The starting design is a 63-residue minibinder modelled against the small subunit of a methanogen homoaconitase.

Target sequence: MKLKGKAHVFSDDVDTDAIIPGAYLRTTDVYELASHCMAGIDENFPKKVNLGDFIVAGENFGCGSSREQAPISIKYLGISAIIAESFARIFYRNSINLGVIPIECKNISKHVKTGDLIELDLENKKIILKDIVLECTVPTGKAKEIIDLGGLINYAKAQMG

Starting binder: MTEKERAMKTIREVHKKGLINDYSKRKLFKYAEETKDYKRTIELVKIVVDLLKELGLAKYLDN

Computed backbone of the complex, before any changes:
């Protein structure tokens, strides 16, 4: 399966405050959270995103304090996947539990700028850019099954039959 | 105690123990409200907790 969308590029060490500032953590409406996605860096980011676009980042995406609201804001904004050089471990796990696809790709920051078209080939583990194809790491096994069903709760419901 | 009361208590207890976060708690309550199937709700909670233990994915999601 291949996913296509535009890149929105961010730096190293994008923390959970950058993704969803603390002022919004009392909100329970997932679309209200999405309307403030990345508000710690760019309040207009949600207006720039088309359905299926990608967040691209450097190292340690989702660092800082643990906030499930961070991957929630990304999911309900309609981002296809997060492509980063690395993820904070807790953010990586929270993304999988919510059905958000975390893709690791070394050197992605050297090859992509905001506005570039990305084709993500999950089966072959490739990121296809205009002039280069990069290898990436995708979730496998049970993590992939959880993502494919849209999150941990949905996966558990499917197991009940 | 009614089946409904048992289901809601089960959800609250696993949340209090830190096994699920606030978002997952709300999703499980919503499942219980929409289906009114409290026995299945308890089974869903047990499966979610078992999966989190098996996968090592559980702890500390903002409580």
């Amino acid at each position: 399966m291949k996913l296509k969308g535009k890149a929105h590029v961010f730096s190293d060490d994008v923390d959970t405050d950058a993704i969803i500032p603390g002022a919004y953590l009392r909100t329970t409406d997932v679309y209200e959270l999405a309307s403030h996605c990345m508000a710690g860096i760019d309040e207009n980011f949600p207006k720039k995103v088309n359905l299926g676009d990608f967040i691209v980042a450097g190292e340690n995406f989702g660092c800082g304090s643990s906030r499930e609201q961070a991957p929630i804001s990304i999911k309900y904004l309609g981002i296809s996947a997060i492509i980063a050089e690395s993820f904070a471990r807790i953010f990586y796990r929270n993304s999988i539990n919510l059905g958000v696809i975390p893709i690791e790709c070394k050197n992605i920051s050297k090859h992509v700028k905001t506005g570039d078209l990305i084709e993500l080939d999950l089966e072959n583990k490739k990121i296809i850019l205009k002039d280069i194809v990069l290898e990436c790491t995708v979730p496998t096994g049970k993590a992939k099954e959880i993502i494919d069903l849209g999150g941990l709760i949905n996966y558990a419901k499917a197991q009940m039959g | 105690m009614t089946e409904k009361e048992r289901a809601m208590k089960t959800i609250r207890e696993v949340h209090k123990k830190g096994l699920i976060n606030d978002y997952s708690k709300r999703k499980l309550f919503k499942y219980a409200e929409e289906t009114k199937d409290y026995k299945r709700t308890i089974e869903l909670v047990k499966i979610v907790v078992d999966l989190l233990k098996e996968l090592g994915l559980a702890k500390y999601l903002d409580n």

The binder's third helix lays Leu44, Ile47, Val48 and Leu51 against the target's last helix, around Ile153, Ala156 and Met160. Its second helix adds Leu28 and Tyr31 to that patch, while its Asn21 and Tyr23 meet the target's Glu68. All structures and outcomes here come from computation, and no affinity has been measured.

## Trial 1: Asp62

Changing the binder's aspartate 62 to glutamate leaves predicted binding essentially unchanged. Neither acid keeps a steady hold on the target from this loop. The binder's Tyr60 now meets the target's Ile90, without evident benefit, and the starting design remains the current lead.

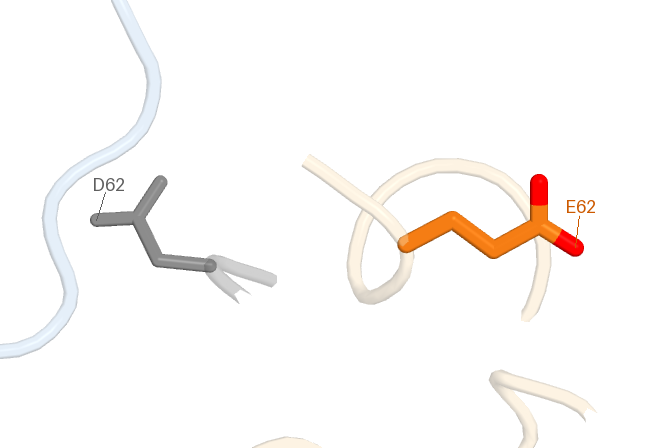
Aspartate 62 to glutamate, with the old binder overlaid on the new pose and no target residue near enough to draw; close-ups show old side chains in gray, new in orange and target residues in blue. In every panel, a dashed line is a polar contact in that particular model; a bond that most other predictions lack is treated as absent in the text.

## Trial 2: Leu44

Changing leucine 44 to glycine ranks lower. The leucine rests against the target's Ala156, Lys157 and Met160, and without it the model cannot place the binder reliably. Glycine probably both empties that space and loosens the helix.

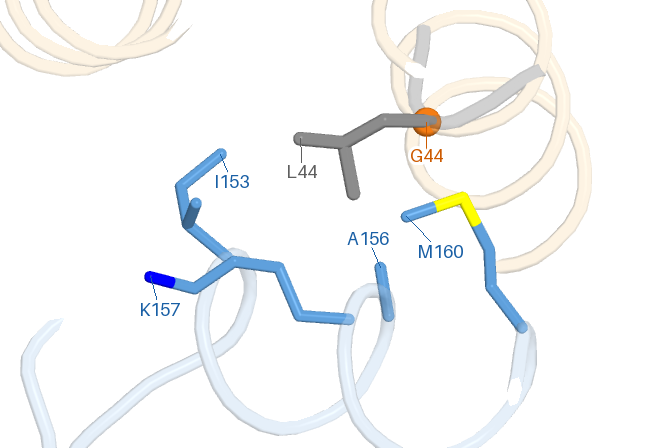
Leucine 44 to glycine, overlaid on the earlier pose beside target Ile153, Ala156, Lys157 and Met160.

## Trial 3: Arg40

With arginine 40 changed to methionine, the design comes out behind in the prediction. Arginine lies against the target's Met160 and hydrogen-bonds to its Gly161 backbone. Methionine cannot donate that bond, which may be why the variant's placement is uncertain.

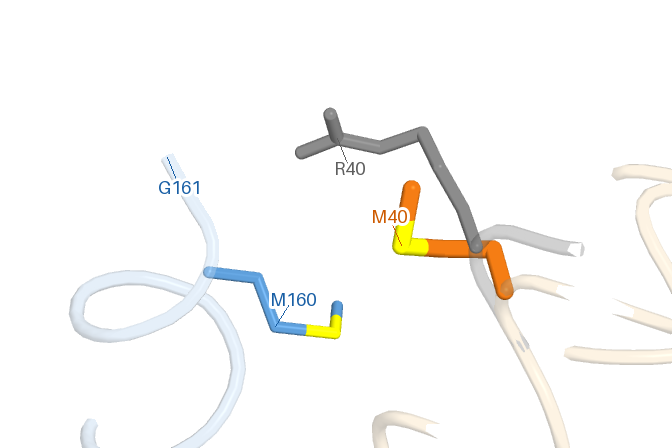
Arginine 40 to methionine, with target Met160 and Gly161.

## Trial 4: Asp62

Changing aspartate 62 to tyrosine ranks about level with the current lead. The ring reaches the target's Arg89, which the aspartate does not, but the binder's Tyr23 loses its packing against the target's Glu68. The change is not kept.

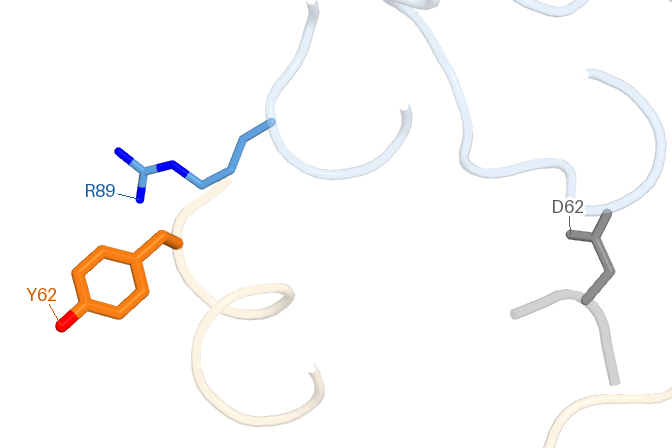
Aspartate 62 to tyrosine near target Arg89, with the old binder overlaid on the new pose.

## Trial 5: Asn21

Changing asparagine 21 to glutamine greatly improves predicted binding. Asparagine touches and hydrogen-bonds to the target's Glu68. Glutamine, one carbon longer, keeps the packing and bonds to the target's Ser66 and Glu68 backbone. The binder's Ser24 also begins bonding to Glu68 through both backbone and side chain, so the extra reach seems to settle the whole segment. This becomes the current lead.

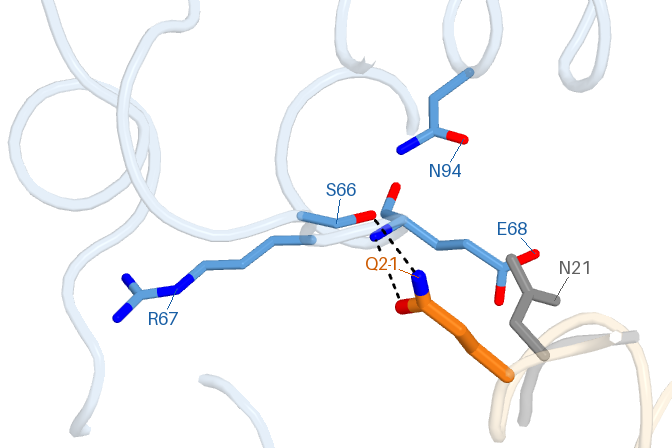
Asparagine 21 to glutamine, with target Ser66, Arg67, Glu68 and Asn94.

## Trial 6: Gln21

Changing glutamine 21 to arginine ranks far lower. Arginine still bonds to the target's Ser66, but the bond to its Glu68 backbone disappears, as does the backbone bond from the binder's Ser24. A bond gained between binder Tyr23 and target Tyr76 does not compensate. Although a positive charge looks attractive beside a glutamate, arginine may be too long here.

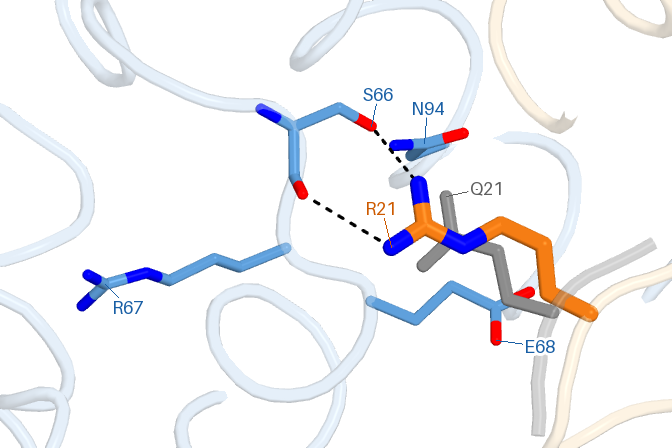
Glutamine 21 to arginine, with target Ser66, Arg67, Glu68 and Asn94.

## Trial 7: Ser24

Predicted binding is reduced when serine 24 changes to asparagine. Asparagine keeps a hydrogen bond to the target's Glu68 and reaches its Ile153, but the backbone bond to Glu68 is lost. The larger side chain may prevent the close approach that serine allows.

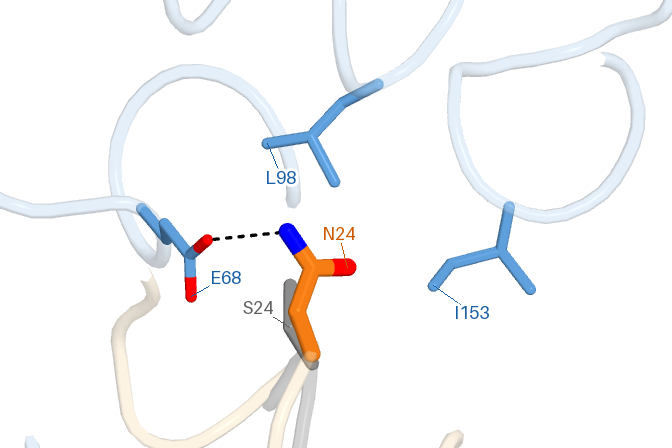
Serine 24 to asparagine, with target Glu68, Leu98 and Ile153.

## Trial 8: Gln21

Changing glutamine 21 to serine comes out behind in the prediction. Serine engages the target's Glu68 much as the original asparagine does, and binder Tyr23 bonds to target Tyr76. However, the target's Ser66 is left unbonded and the binder's Ser24 lets go of Glu68. With shorter and longer residues both trailing, glutamine's length appears to matter.

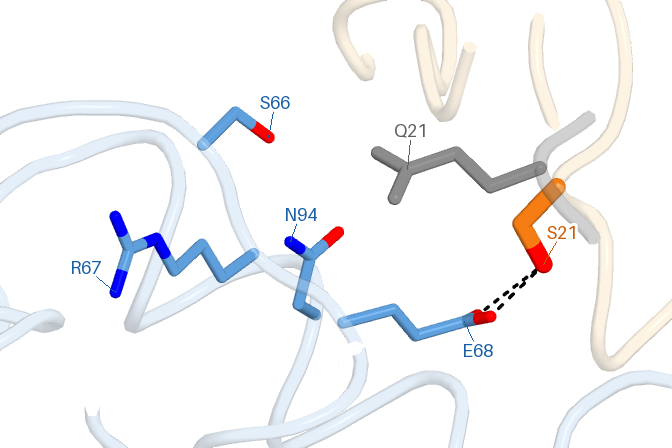
Glutamine 21 to serine, with target Ser66, Arg67, Glu68 and Asn94.

## Trial 9: Leu44

Changing leucine 44 to valine sharply reduces predicted binding. No dependable pose replaces leucine's fit against the target's Ala156, Lys157 and Met160. Valine is hydrophobic too, but it is shorter and less suited to helices, so, like glycine, it probably fails to fill this spot.

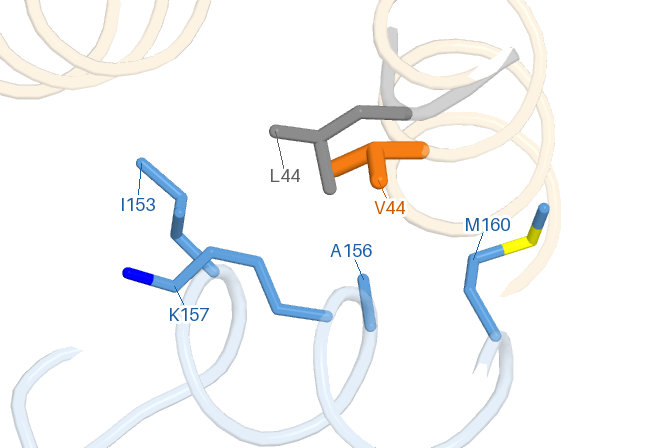
Leucine 44 to valine, with target Ile153, Ala156, Lys157 and Met160.

## Trial 10: Ser24

With serine 24 changed to isoleucine, the design ranks much lower. The hydrogen bonds to the target's Glu68 give way to a glancing contact with its Leu152 and Ile153, and the binder's Gln21 stops packing against Glu68. Together with asparagine, this suggests the position needs to be both small and polar.

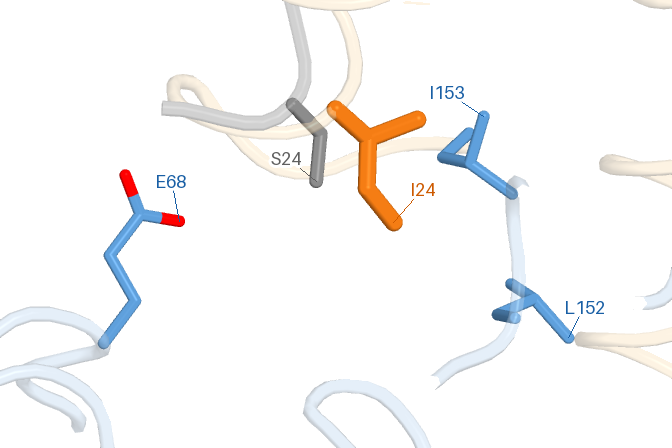
Serine 24 to isoleucine, with target Glu68, Leu152 and Ile153.

## Trial 11: Tyr31

Changing tyrosine 31 to glycine comes out far behind in the prediction. The ring lies against the target's Lys157, whose long carbon chain suits an aromatic partner, while glycine makes no lasting contact. A less stable second helix may add to the cost.

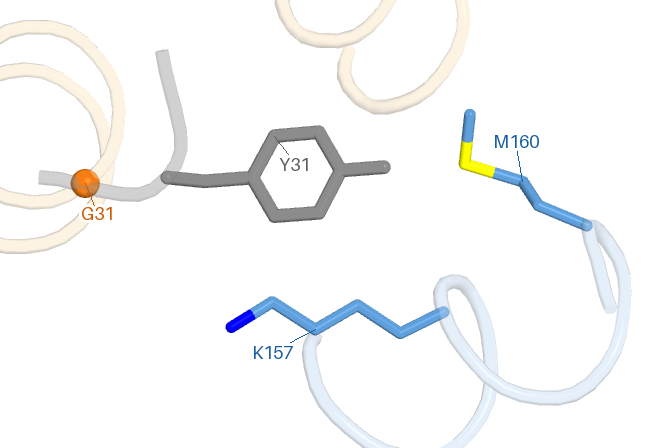
Tyrosine 31 to glycine, with target Lys157 and Met160.

## Trial 12: Ala58 and Leu61

Changing alanine 58 to glycine together with leucine 61 to aspartate ranks higher. Neither original loop residue holds the target steadily. Gly58 does not either, but Asp61 forms a backbone hydrogen bond to the target's Arg89. Added flexibility or a negative charge near that arginine could help, though neither change can be credited alone. Both join the current lead.

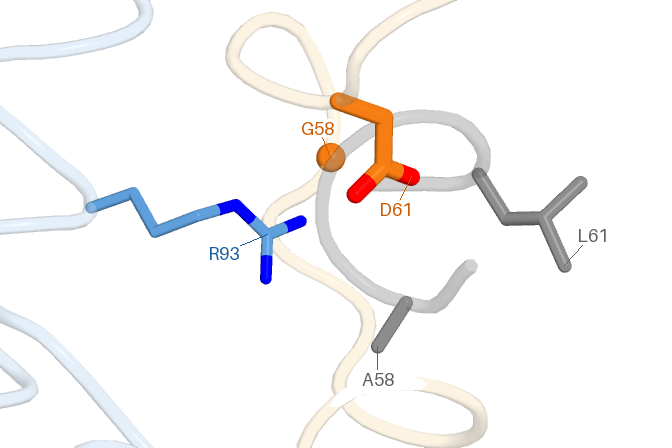
Alanine 58 to glycine and leucine 61 to aspartate near target Arg93, with the old binder overlaid on the new pose.

## Trial 13: Leu44 and Val48

Predicted binding is greatly reduced by changing both leucine 44 and valine 48 to tryptophan. The original pair covers the target's Ile153, Ala156, Lys157 and Met160, whereas the variant finds no convincing placement. The bulky rings probably crowd the helices apart, but their separate effects are unknown.

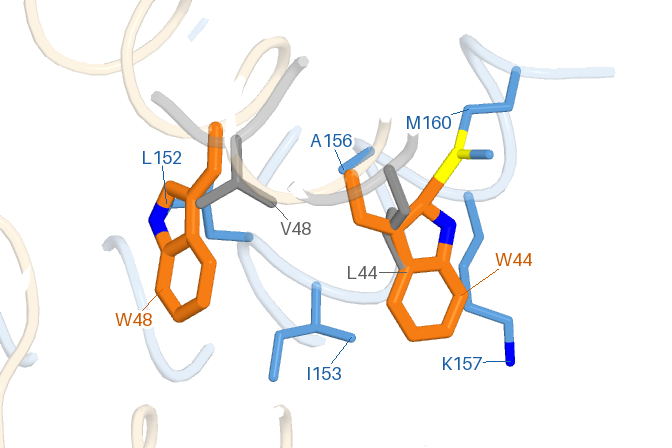
Leucine 44 and valine 48 to tryptophan, with target Leu152, Ile153, Ala156, Lys157 and Met160.

## Trial 14: Ile47

Changing isoleucine 47 to leucine comes out ahead in the prediction and is carried forward. Both residues sit against the target's Ala156 and Met160, so the local contacts do not explain the gain. Leucine's shape may fit better or steady the helix, and farther along, the backbone of binder Leu52 gains a bond to target Arg93.

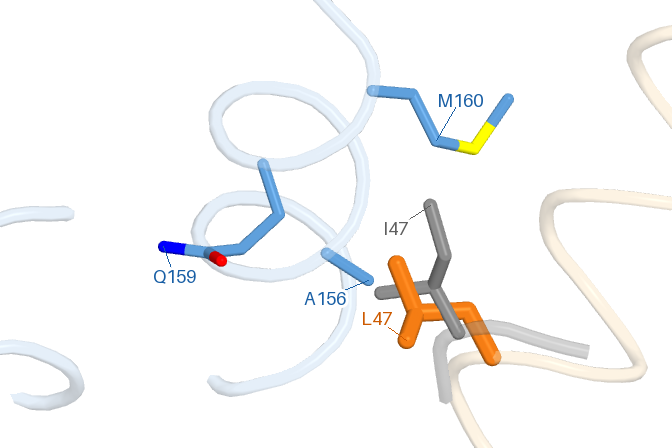
Isoleucine 47 to leucine, with target Ala156, Gln159 and Met160.

## Trial 15: Leu28

Changing leucine 28 to lysine ranks far lower. Leucine covers the target's Ile153, and with lysine the binder's position becomes uncertain. The likely cost is burying a charge against a hydrophobic surface.

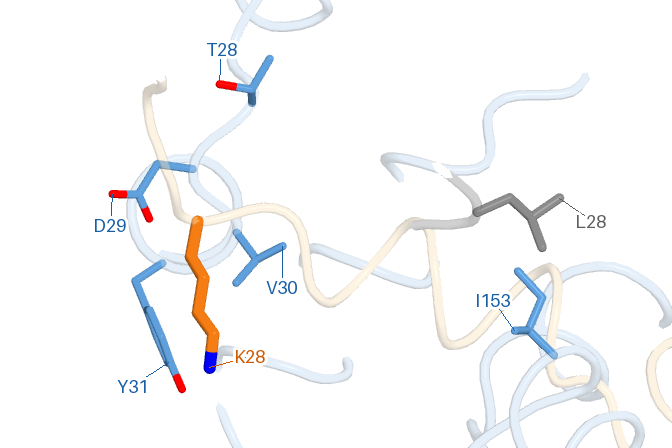
Leucine 28 to lysine, overlaid on the earlier pose beside target Thr28, Asp29, Val30, Tyr31 and Ile153.

## Trial 16: Leu47

Changing leucine 47 to phenylalanine reduces predicted binding. The ring keeps leucine's contacts with the target's Ala156 and Met160 and extends to its Gln159. Touching more is no advantage here, perhaps because a flexible, medium-sized side chain sits more snugly.

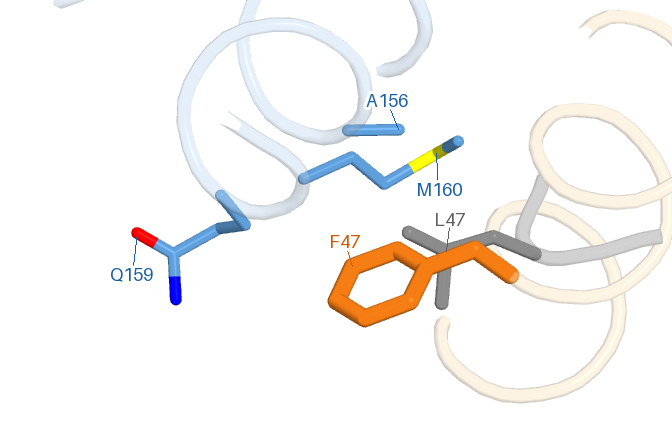
Leucine 47 to phenylalanine, with target Ala156, Gln159 and Met160.

## Trial 17: Asp22

The design ranks lower with aspartate 22 changed to asparagine. Either residue only grazes the target's Glu68, though the distant bond between binder Leu52 and target Arg93 is lost. The contacts offer little explanation; aspartate may help stabilize the start of the binder's second helix.

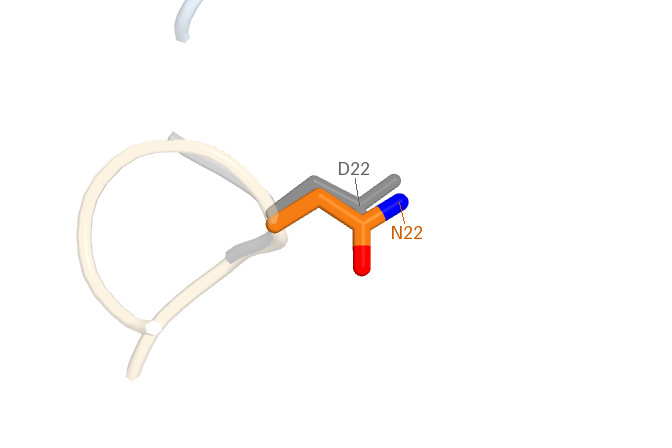
Aspartate 22 to asparagine, with no target residue near enough to draw.

## Trial 18: Lys59

Changing lysine 59 to proline improves predicted binding, and the change is kept. Lysine makes a backbone bond to the target's Arg89 and a salt bridge with its Glu104, while proline merely brushes its Ser66, Ile90 and Asn94. The gain seems to lie next door: binder Gly56 replaces Leu52 as a backbone partner for target Arg93, and binder Leu57 rests on target Ile96 and bonds through its backbone to target Asn97. Proline's rigidity may hold the loop in this arrangement.

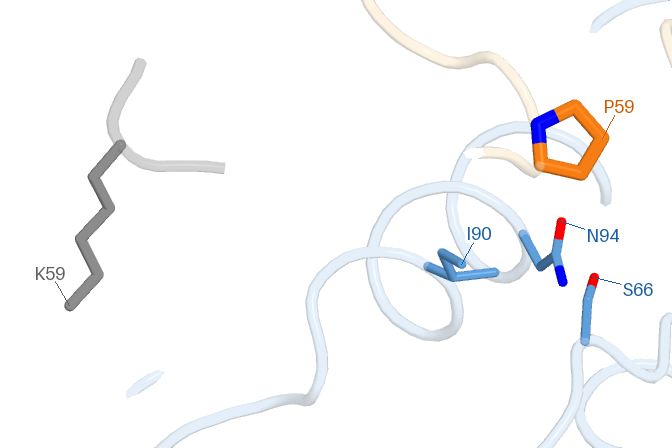
Lysine 59 to proline near target Ser66, Ile90 and Asn94, with the old binder overlaid on the new pose.

## What this target wants

The best design overall carries Gln21, Leu47, Gly58, Pro59 and Asp61. It ranks far higher than the start, with a confidently predicted interface.

Final binder: MTEKERAMKTIREVHKKGLIQDYSKRKLFKYAEETKDYKRTIELVKLVVDLLKELGLGPYDDN

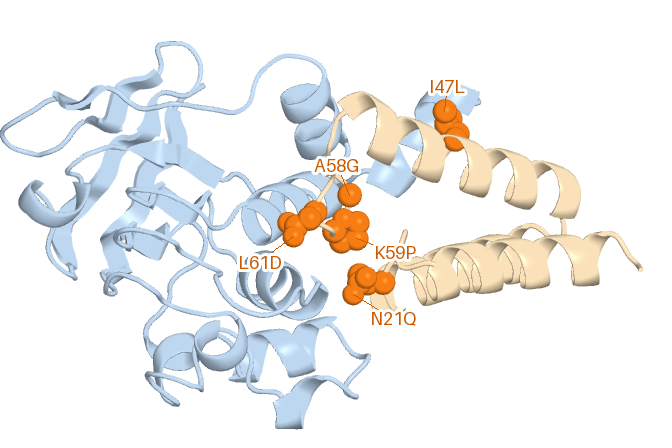
The final complex, with the target in pale blue, the binder in pale orange and the changed side chains as orange spheres.

Against the target's last helix, the predictions favor leucines at binder positions 28, 44 and 47, alongside Val48 and Leu51. At the rim, they favor binder Tyr31 over the target's Lys157, and binder Arg40 bonding to the backbone at the target's end.

Near the target's Glu68, they favor polar residues of the right length: glutamine at binder position 21 and serine at 24, with Asp22 retained. In the final model Ser24 keeps its hydrogen bonds, while Gln21 keeps only its packing.

In the binder's tail, they favor the Gly58 and Asp61 pair with Pro59. The loop then offers its backbone to the target's Arg93, and binder Asp62 forms a salt bridge with that same arginine.

The predictions argue against shrinking the binder's Leu44 or Tyr31, putting lysine at 28, crowding the third helix with aromatic rings, enlarging Ser24, or removing the hydrogen-bond donor at 40.